# Side-chain substitutions in a minibinder against an RlpA-like barrel protein

A protein surface built largely from loops poses an awkward chemical problem. Nonpolar rings lie beside charged side chains and exposed backbone, so a binder must cover the greasy patches while compensating any polar group it strips of water. The target here, an RlpA-like double-psi beta-barrel domain-containing protein from Actinomycetes, presented such a surface to a 74-residue minibinder.

Target sequence: MKRLRTALPVTALTLAVVLGTAGPSNAATTYETEVTAFAAGDNDPVGGAIAYPGGAPRHSTAGGVGTYDDPITVAAYAPALPVGTRIYLSYVKKYFIMEDLCGACRDDWNGSGTRRVDIWIGYYEGTSAELCENRLTLASTSMVVDPDRGLPVDTTPLLGPNGCYL

Starting binder sequence: MTAAERMERLFDFLEEAADSGVMDDPELRAALILLGAISIIDFVPQGPEQDAYIDRFFDFLDSLPSFNGRFRPH

Modelled complex:
């Protein structure tokens, strides 16, 4: 009887190296939402205090630059948008993180089931802040909840020394 | 202490703080409101029970005599 000698295939084991797992397994979901904005001067209390502070990507006070890894503070109603949820608003090309409470968002959600988010625009007050808040206000826009990394980002501040930037 | 008993004590404390005049000071009001808001998130798992406590917390905020209506009234 002849011995059959088969060489073991050298390529039978390819170990896939996982180069960074995705975060939570949640799929991105797109909603329509109202958008309003707030600055330190019309915050209650005045300043950058937030109700739901946390570690990165969340903040101890309102902030962020609008990237995936440093998203801007957004205020919302937690039952409609849970604390710590990342969102993306394409009309301003920025990521946001839910870390503050919003009474008007609660009223809209409980009244008509309308989604609303209130976006932080910085340590500003008075007429220039109010005008920029009005320009940023939309009755409906697309919001991506649990967005993927790599969506288009413009880190130009929404309100800065040169005024409101959309 | 059960989670429900802890939440009832939290709301009792906040209501007593409001009735005592401690929340007439803007800085103390802000600190106690923020503490109340995050405590609900930390003490109760996300779900219908947490949602109910959050909604009740907004009813408490609306009851404050010097609080200017809704949070972020824009």
């Amino acid at each position: 009887m002849k011995r059959l000698r088969t060489a073991l295939p050298v390529t039978a084991l390819t170990l896939a190296v996982v180069l960074g797992t995705a975060g939570p397994s949640n799929a991105a979901t797109t909603y329509e939402t109202e958008v309003t904005a707030f600055a330190a001067g019309d915050n209650d209390p005045v300043g950058g205090a937030i109700a739901y502070p946390g570690g990165a990507p969340r903040h101890s006070t309102a902030g962020g630059v609008g990237t995936y890894d440093d998203p801007i503070t957004v205020a919302a109603y937690a039952p409609a948008l849970p604390v710590g949820t990342r969102i993306y608003l394409s009309y301003v090309k920025k990521y946001f993180i839910m870390e503050d409470l919003c009474g008007a968002c609660r009223d809209d959600w409980n009244g008509s089931g309308t989604r609303r988010v209130d976006i932080w625009i910085g340590y500003y007050e008075g007429t220039s802040a109010e005008l920029c808040e009005n320009r940023l206000t939309l009755a409906s826009t697309s919001m991506v909840v649990d967005p993927d990394r790599g969506l288009p980002v413009d880190t130009t501040p929404l309100l800065g020394p040169n005024g409101c930037y959309l | 202490m059960t989670a429900a008993e802890r939440m009832e004590r939290l709301f009792d404390f906040l209501e007593e703080a409001a009735d005592s005049g401690v929340m007439d000071d803007p800085e103390l009001r802000a600190a106690l409101i923020l503490l109340g808001a995050i405590s609900i998130i930390d003490f109760v798992p996300q779900g219908p029970e947490q949602d109910a406590y959050i909604d009740r917390f907004f009813d408490f905020l609306d009851s404050l005599p010097s609080f200017n209506g809704r949070f972020r009234p824009h």

All structures and outcomes were computed, and none was measured experimentally.

In the starting model, the binder's second helix lay against target Pro45, Ala51, Tyr52 and Val83. Its third helix faced target Tyr77, Pro79, Leu101 and Arg106, then gave way to a C-terminal loop. Each round compared a variant with the working design, the best sequence up to that point.

## Round 1: Phenylalanine 67 to leucine and arginine 72 to lysine

In the binder's terminal loop, Phe67 had no steady partner and Arg72 only grazed target Asn43 and Asp44. When leucine and lysine were introduced, predicted binding improved, and both were carried forward.

The backbone of Leu67 hydrogen-bonded to target Asp44, while Lys72 brushed target Asp42. The binder also shifted, bringing its Pro26 and Arg29 onto target Pro45 and its Leu34 onto target Pro53, while its Ala30, Ile38 and Gln46 lost packing. The new seating may explain the gain, but this round could not separate the substitutions.

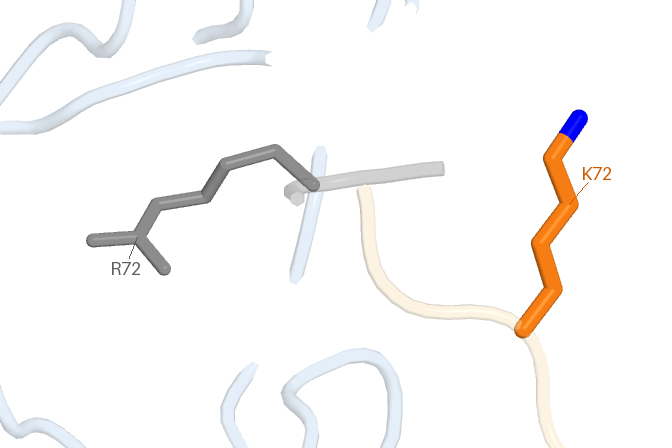
Arginine 72 to lysine, with the old binder overlaid on the new pose and no target residue near enough to draw; close-ups show old side chains in gray, new ones in orange and target residues in blue. Dashes in these pictures mark polar contacts in a single prediction; the text follows the consensus of the predictions, so the two can differ.

## Round 2: Isoleucine 38 to glycine and serine 66 to proline

Binder Ile38, in the second helix, lightly touched target Ala51 and Pro53, and binder Ser66 hydrogen-bonded to target Asp44. There was reason to expect much weaker binding from this pair, which was dropped.

No reliable bound arrangement emerged. Glycine may have destabilized the helix, and proline lacks serine's hydroxyl, so either could have been responsible.

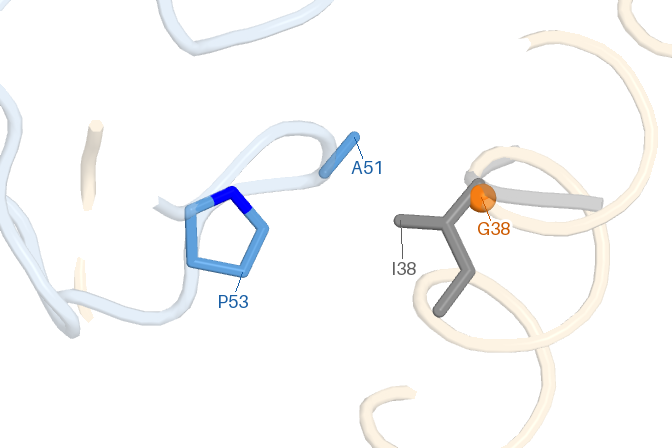
Isoleucine 38 to glycine, overlaid on the earlier pose beside target Ala51 and Pro53.

## Round 3: Isoleucine 38 to threonine

Binder Ile38, at the edge of target Ala51 and Pro53, was next changed alone. What threonine produced was far weaker predicted binding, so isoleucine stayed.

The variant could not be placed with confidence. Such light contacts hardly explained the loss, although both variants at this position were consistent with a need for nonpolar bulk to support the helix.

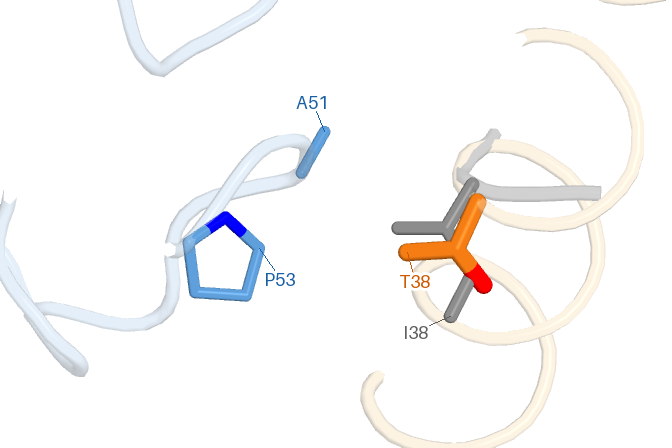
Isoleucine 38 to threonine, overlaid on the earlier pose beside target Ala51 and Pro53.

## Round 4: Aspartate 51 to lysine

Asp51, in the binder's third helix, rested against target Pro79. The prediction marked lysine as strongly affinity-reducing, and it was rejected.

The model gave no trustworthy complex. Since aspartate had no salt bridge to the target to lose, lysine's length or its effect on local charge may have been the difficulty.

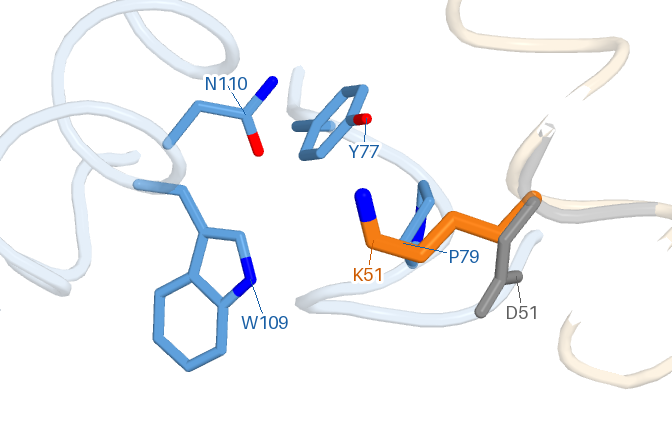
Aspartate 51 to lysine, overlaid on the earlier pose with target Tyr77, Pro79, Trp109 and Asn110.

## Round 5: Lysine 72 to arginine

Binder Lys72 made only glancing contact with target Asp42. When arginine was restored, predicted binding was essentially unchanged, and the working design kept lysine.

Arginine grazed the same residue. This reversal isolated leucine 67, suggesting that it had supplied the gain in round 1.

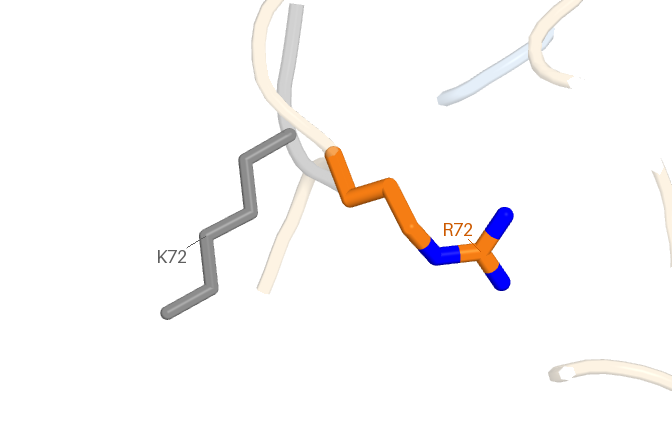
Lysine 72 to arginine, with no target residue close enough to draw.

## Round 6: Isoleucine 54 to leucine

Ile54, in the binder's third helix, nestled against target Tyr77 and Pro79. Leucine was expected to make binding much weaker and was discarded.

No dependable pose was found. The two side chains are isomers of similar hydrophobicity, so the position of the branch probably mattered to the fit against these rings.

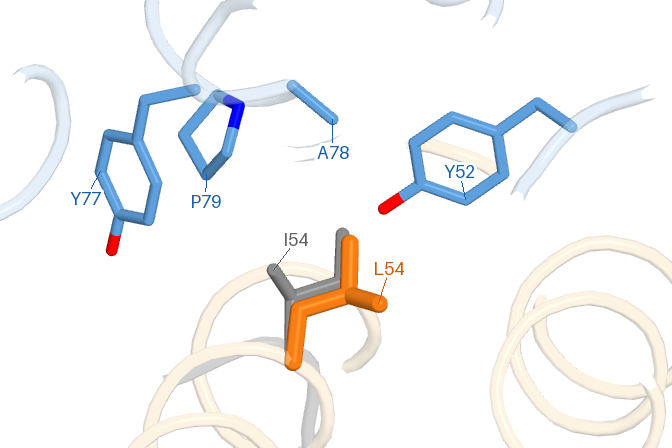
Isoleucine 54 to leucine, overlaid on the earlier pose with target Tyr52, Tyr77, Ala78 and Pro79.

## Round 7: Leucine 67 to proline

Binder Leu67 used its backbone to hydrogen-bond to target Asp44. Proline produced far weaker computed binding and was not retained.

Pro67 had no steady target contact, and binder Ser66 lost its bond to target Asp44. Binder Ala30 also replaced Pro26 and Arg29 against target Pro45. Proline has no amide hydrogen to donate, which plausibly loosened the loop and altered the seating.

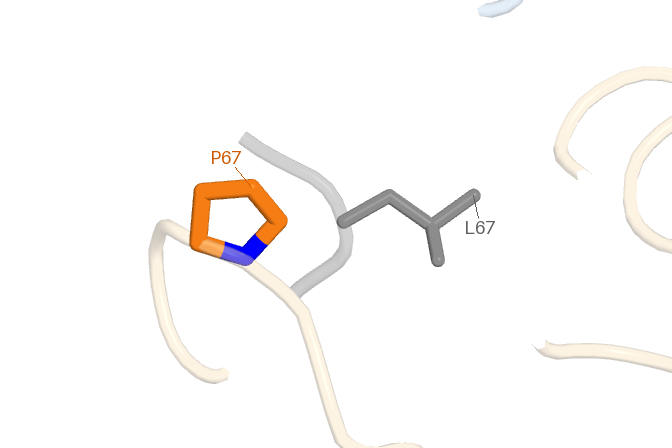
Leucine 67 to proline, with the old binder overlaid on the new pose and no target residue near enough to draw.

## Round 8: Proline 73 to arginine

Pro73, near the binder's C terminus, lay against target Asp44. Arginine was predicted to be affinity-enhancing and joined the working design.

Arg73 had no steady partner in this model, but binder Arg29 gained a salt bridge to target Asp44. The benefit may have been indirect, arising from a freer loop or added positive charge near an acidic surface.

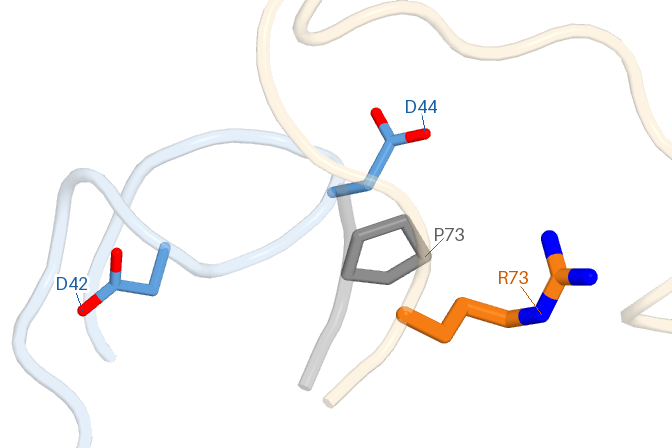
Proline 73 to arginine, with target Asp42 and Asp44.

## Round 9: Leucine 34 to glutamine

Leu34, in the binder's second helix, covered target Ala51 and Pro53. When glutamine was introduced, modelled binding improved, and the substitution was carried forward.

Gln34 still leaned on target Pro53 and added a hydrogen bond to the backbone of target Ile50, although binder Arg29 lost its salt bridge. Glutamine probably suited this spot because its methylene groups could pack while its amide satisfied exposed backbone.

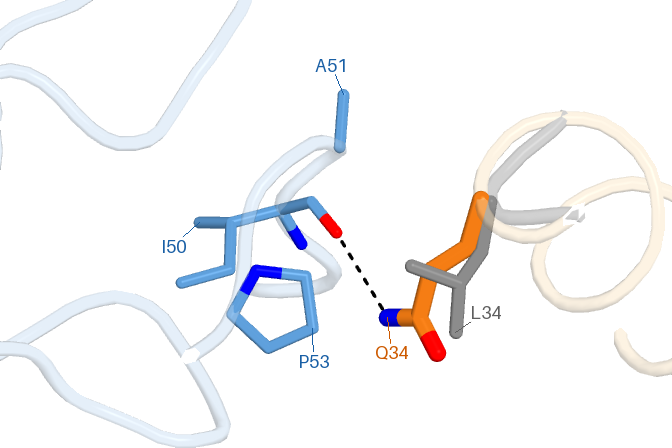
Leucine 34 to glutamine, with target Ile50, Ala51 and Pro53.

## Round 10: Arginine 29 to isoleucine

Arg29, in the binder's second helix, lay across target Pro45. There was reason to expect far weaker binding with isoleucine, so arginine remained.

The variant had no credible placement. A shorter, branched side chain may have lacked the reach, and it also removed positive charge near target Asp44.

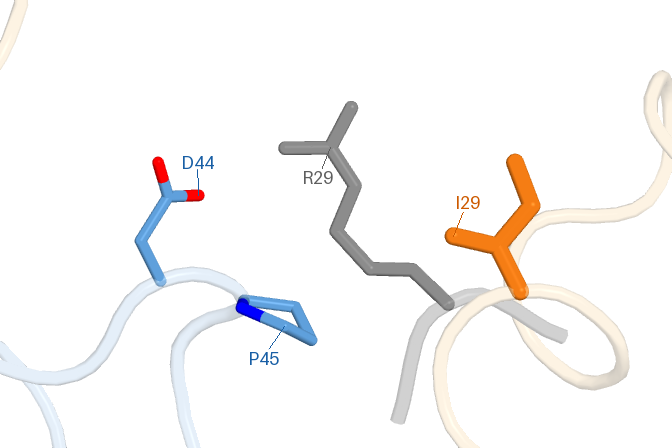
Arginine 29 to isoleucine, overlaid on the earlier pose beside target Asp44 and Pro45.

## Round 11: Aspartate 59 to histidine

Asp59, in the binder's third helix, formed a salt bridge with target Arg106. What histidine produced was roughly unaltered predicted binding, and aspartate was kept.

His59 only skimmed that arginine, and binder Asp55 lost hydrogen bonds to target Tyr77 and Arg106. The neighboring binder carboxylates, Asp55 and Asp62, may have been enough to balance the target's charge.

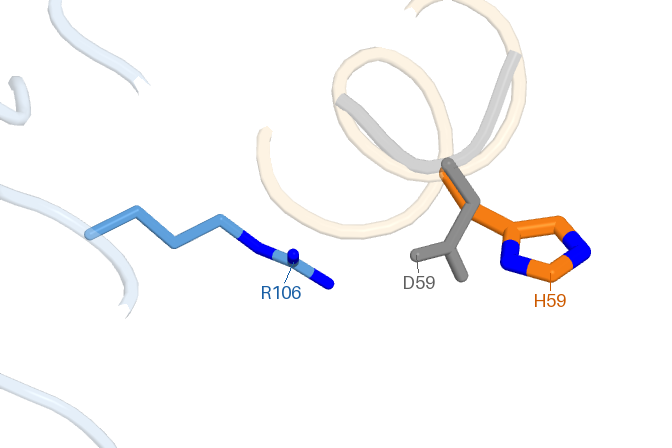
Aspartate 59 to histidine, with target Arg106.

## Round 12: Arginine 70 to threonine

Arg70, in the binder's terminal loop, made a salt bridge with target Glu130. Threonine was computed to be affinity-neutral and was not adopted.

Thr70 made no lasting target contact. The bridge probably contributed little, as often happens when water competes for charges on a mobile loop.

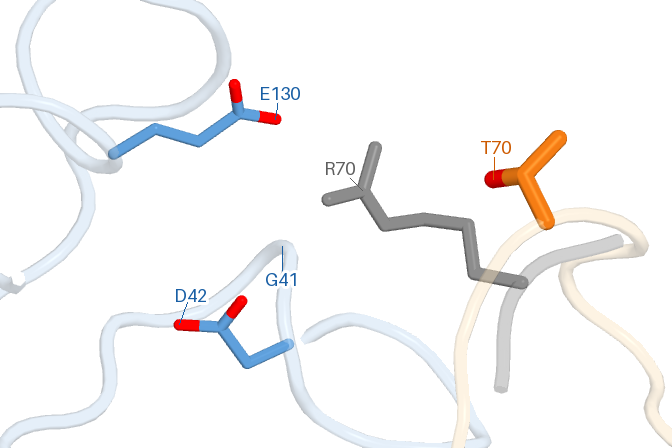
Arginine 70 to threonine, with target Gly41, Asp42 and Glu130.

## Round 13: Arginine 29 to lysine and alanine 37 to serine

On the binder's second helix, Arg29 touched target Pro45, and Ala37 sat against target Ala51 and Tyr52. When both substitutions were introduced, predicted binding stayed about the same, and neither was kept.

Lys29 and Ser37 preserved that packing. Lysine added a salt bridge to target Asp44, while binder Asn68 lost its backbone bond to that residue. Keeping one side chain long and cationic and the other small likely explained the tolerance.

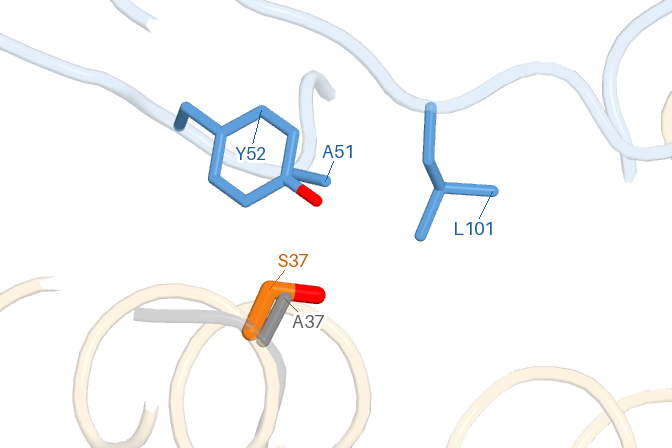
Alanine 37 to serine, with target Ala51, Tyr52 and Leu101.

## Round 14: Arginine 73 to tyrosine and histidine 74 to leucine

By now, binder Arg73 hydrogen-bonded to the backbone of target Ala49 and formed a salt bridge with target Asp100. Binder His74 grazed target Cys102, Gly103, Ala104 and Asp118. The pair was expected to make binding neither stronger nor weaker, and the working design stood.

Tyr73 settled against target Leu101 and Gly103, and Leu74 against target Ala49, Ile50 and Ala51. Binder Leu67 and Lys72 gained contacts with target Asp44. The new interactions apparently offset the lost polar ones.

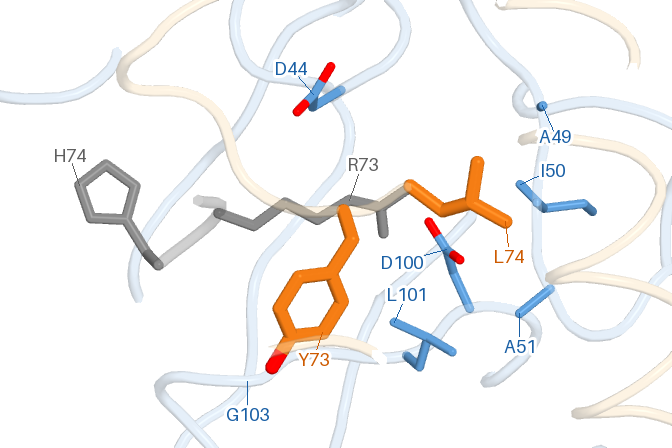
Arginine 73 to tyrosine and histidine 74 to leucine, with the old binder overlaid on the new pose near target Asp44, Ala49, Ile50, Ala51, Asp100, Leu101 and Gly103.

## Round 15: Alanine 37 to glutamate

The methyl group of binder Ala37 met target Ala51 and Tyr52. Glutamate produced much weaker modelled binding and was set aside.

No convincing complex resulted. Given that serine had been tolerated, this space probably accepted a small polar group but could not house a larger, charged one.

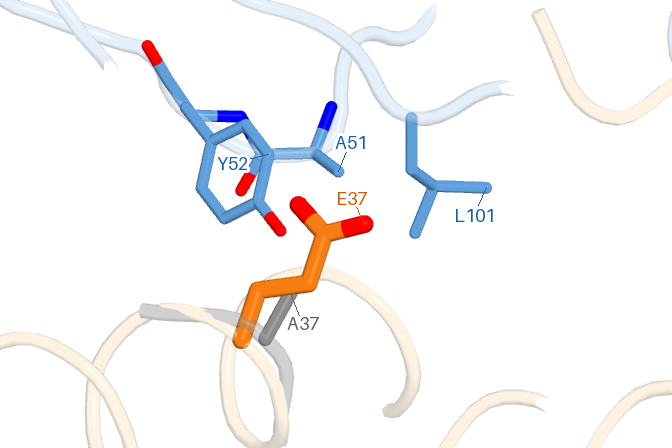
Alanine 37 to glutamate, overlaid on the earlier pose with target Ala51, Tyr52 and Leu101.

## Round 16: Aspartate 62 to arginine

Asp62, in the binder's third helix, formed a salt bridge with target Arg106. The prediction classed arginine as strongly affinity-reducing, so aspartate stayed.

The bound position became uncertain. Reversing the charge presumably turned attraction into repulsion, a harsher change than the largely neutral histidine tried at position 59.

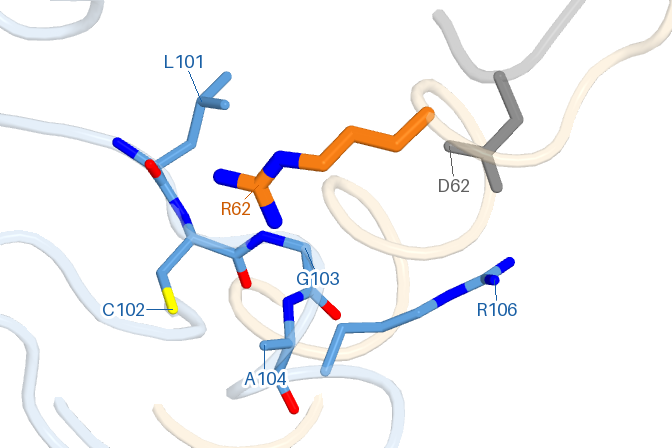
Aspartate 62 to arginine, overlaid on the earlier pose with target Leu101, Cys102, Gly103, Ala104 and Arg106.

## Round 17: Proline 26 to glutamate

Pro26, early in the binder's second helix, rested on target Pro45. There was reason to expect much weaker binding with glutamate, which was rejected.

The model offered no secure placement. Glutamate may have sacrificed both ring packing and rigidity while bringing negative charge toward an acidic target loop.

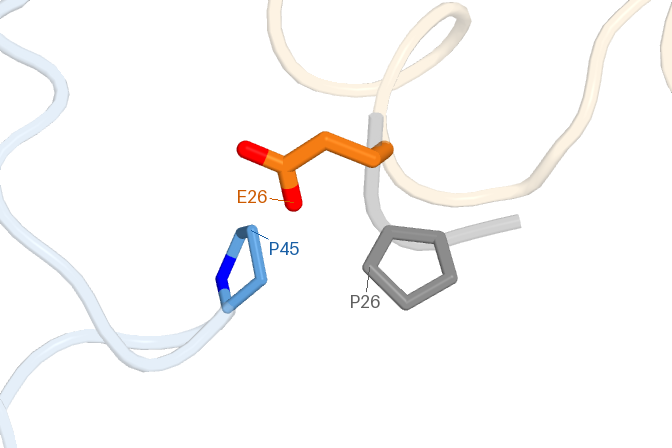
Proline 26 to glutamate, overlaid on the earlier pose beside target Pro45.

## Round 18: Isoleucine 54 to tyrosine

Binder Ile54 still lay against target Tyr77 and Pro79. What tyrosine produced was weaker predicted binding, and isoleucine was retained.

Tyr54 kept those partners and reached target Ala78, and binder Arg29 regained its bridge to target Asp44. However, binder Ala37, Phe57 and Arg70 lost contact with target Ala51, Leu101 and Glu130, respectively. As with leucine, shape seemed to matter, although the contacts did not explain why the larger tyrosine cost less.

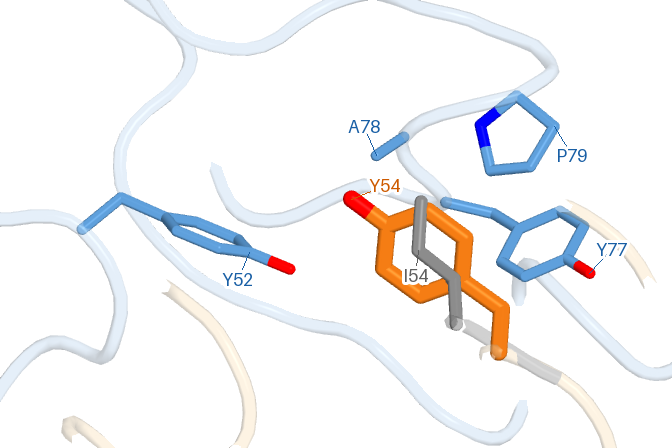
Isoleucine 54 to tyrosine, with target Tyr52, Tyr77, Ala78 and Pro79.

## Round 19: Glutamine 34 to methionine and leucine 67 to lysine

Binder Gln34 bonded to the backbone of target Ile50 and touched target Pro53, while the backbone of binder Leu67 bonded to target Asp44. When both substitutions were introduced, predicted binding weakened greatly, and neither was kept.

No reliable pose remained. Methionine could not reproduce glutamine's hydrogen bond, but earlier designs with leucine had docked without it, so lysine may also have disturbed the loop. Their effects could not be separated.

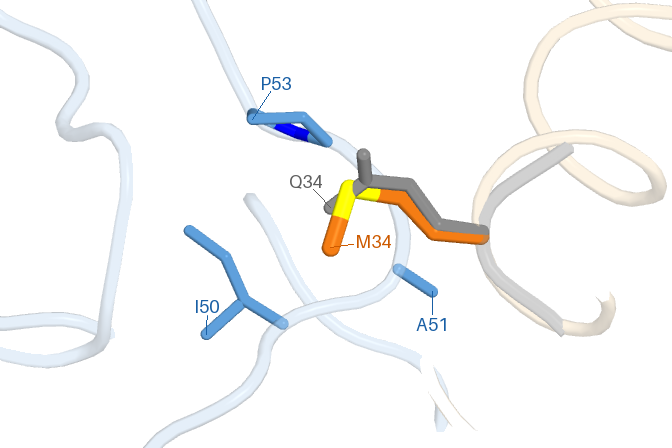
Glutamine 34 to methionine, overlaid on the earlier pose with target Ile50, Ala51 and Pro53.

## The final design

The best design overall was the one from round 9. It carried leucine 34 to glutamine, phenylalanine 67 to leucine, arginine 72 to lysine and proline 73 to arginine. Its interface was modelled with confidence, and its predicted binding was far better than that of the start.

Final binder sequence: MTAAERMERLFDFLEEAADSGVMDDPELRAALIQLGAISIIDFVPQGPEQDAYIDRFFDFLDSLPSLNGRFKRH

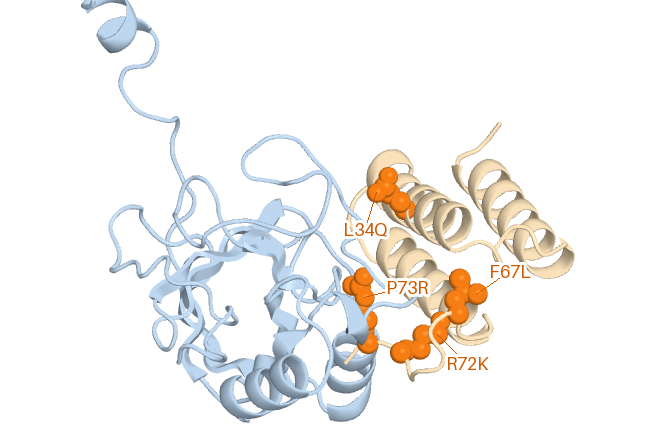
The whole final complex, with the target in pale blue, the binder in pale orange and side chains that differ from the start as orange spheres.

## What this target wanted from a binder

Along the binder's second helix, the predictions favored proline at 26 and a long, cationic side chain at 29 against target Pro45. They also favored glutamine at 34 to meet the backbone of target Ile50, a small residue at 37 and isoleucine at 38, which joined binder Ile41 against target Tyr52 in the final model.

On the third helix, they favored isoleucine at 54 against target Tyr77 and Pro79, aspartate at 51, and aspartate at 62 facing target Arg106. Binder Asp55 also engaged that arginine, and binder Phe57, Phe58 and Leu61 covered target Leu101, though these positions, like 41, were never varied. In the terminal loop, the favored arrangement had Ser66, Leu67 and Asn68 hydrogen-bonding around target Asp44, with arginine preferred to proline at 73. Positions 59, 70 and 72, and 73 and 74 together, tolerated the later alternatives.

The predictions argued against charge reversal at 51 or 62, glutamate at 26 or 37, isoleucine at 29, loss of nonpolar bulk at 38, proline at 67, and even a modest change of shape at 54.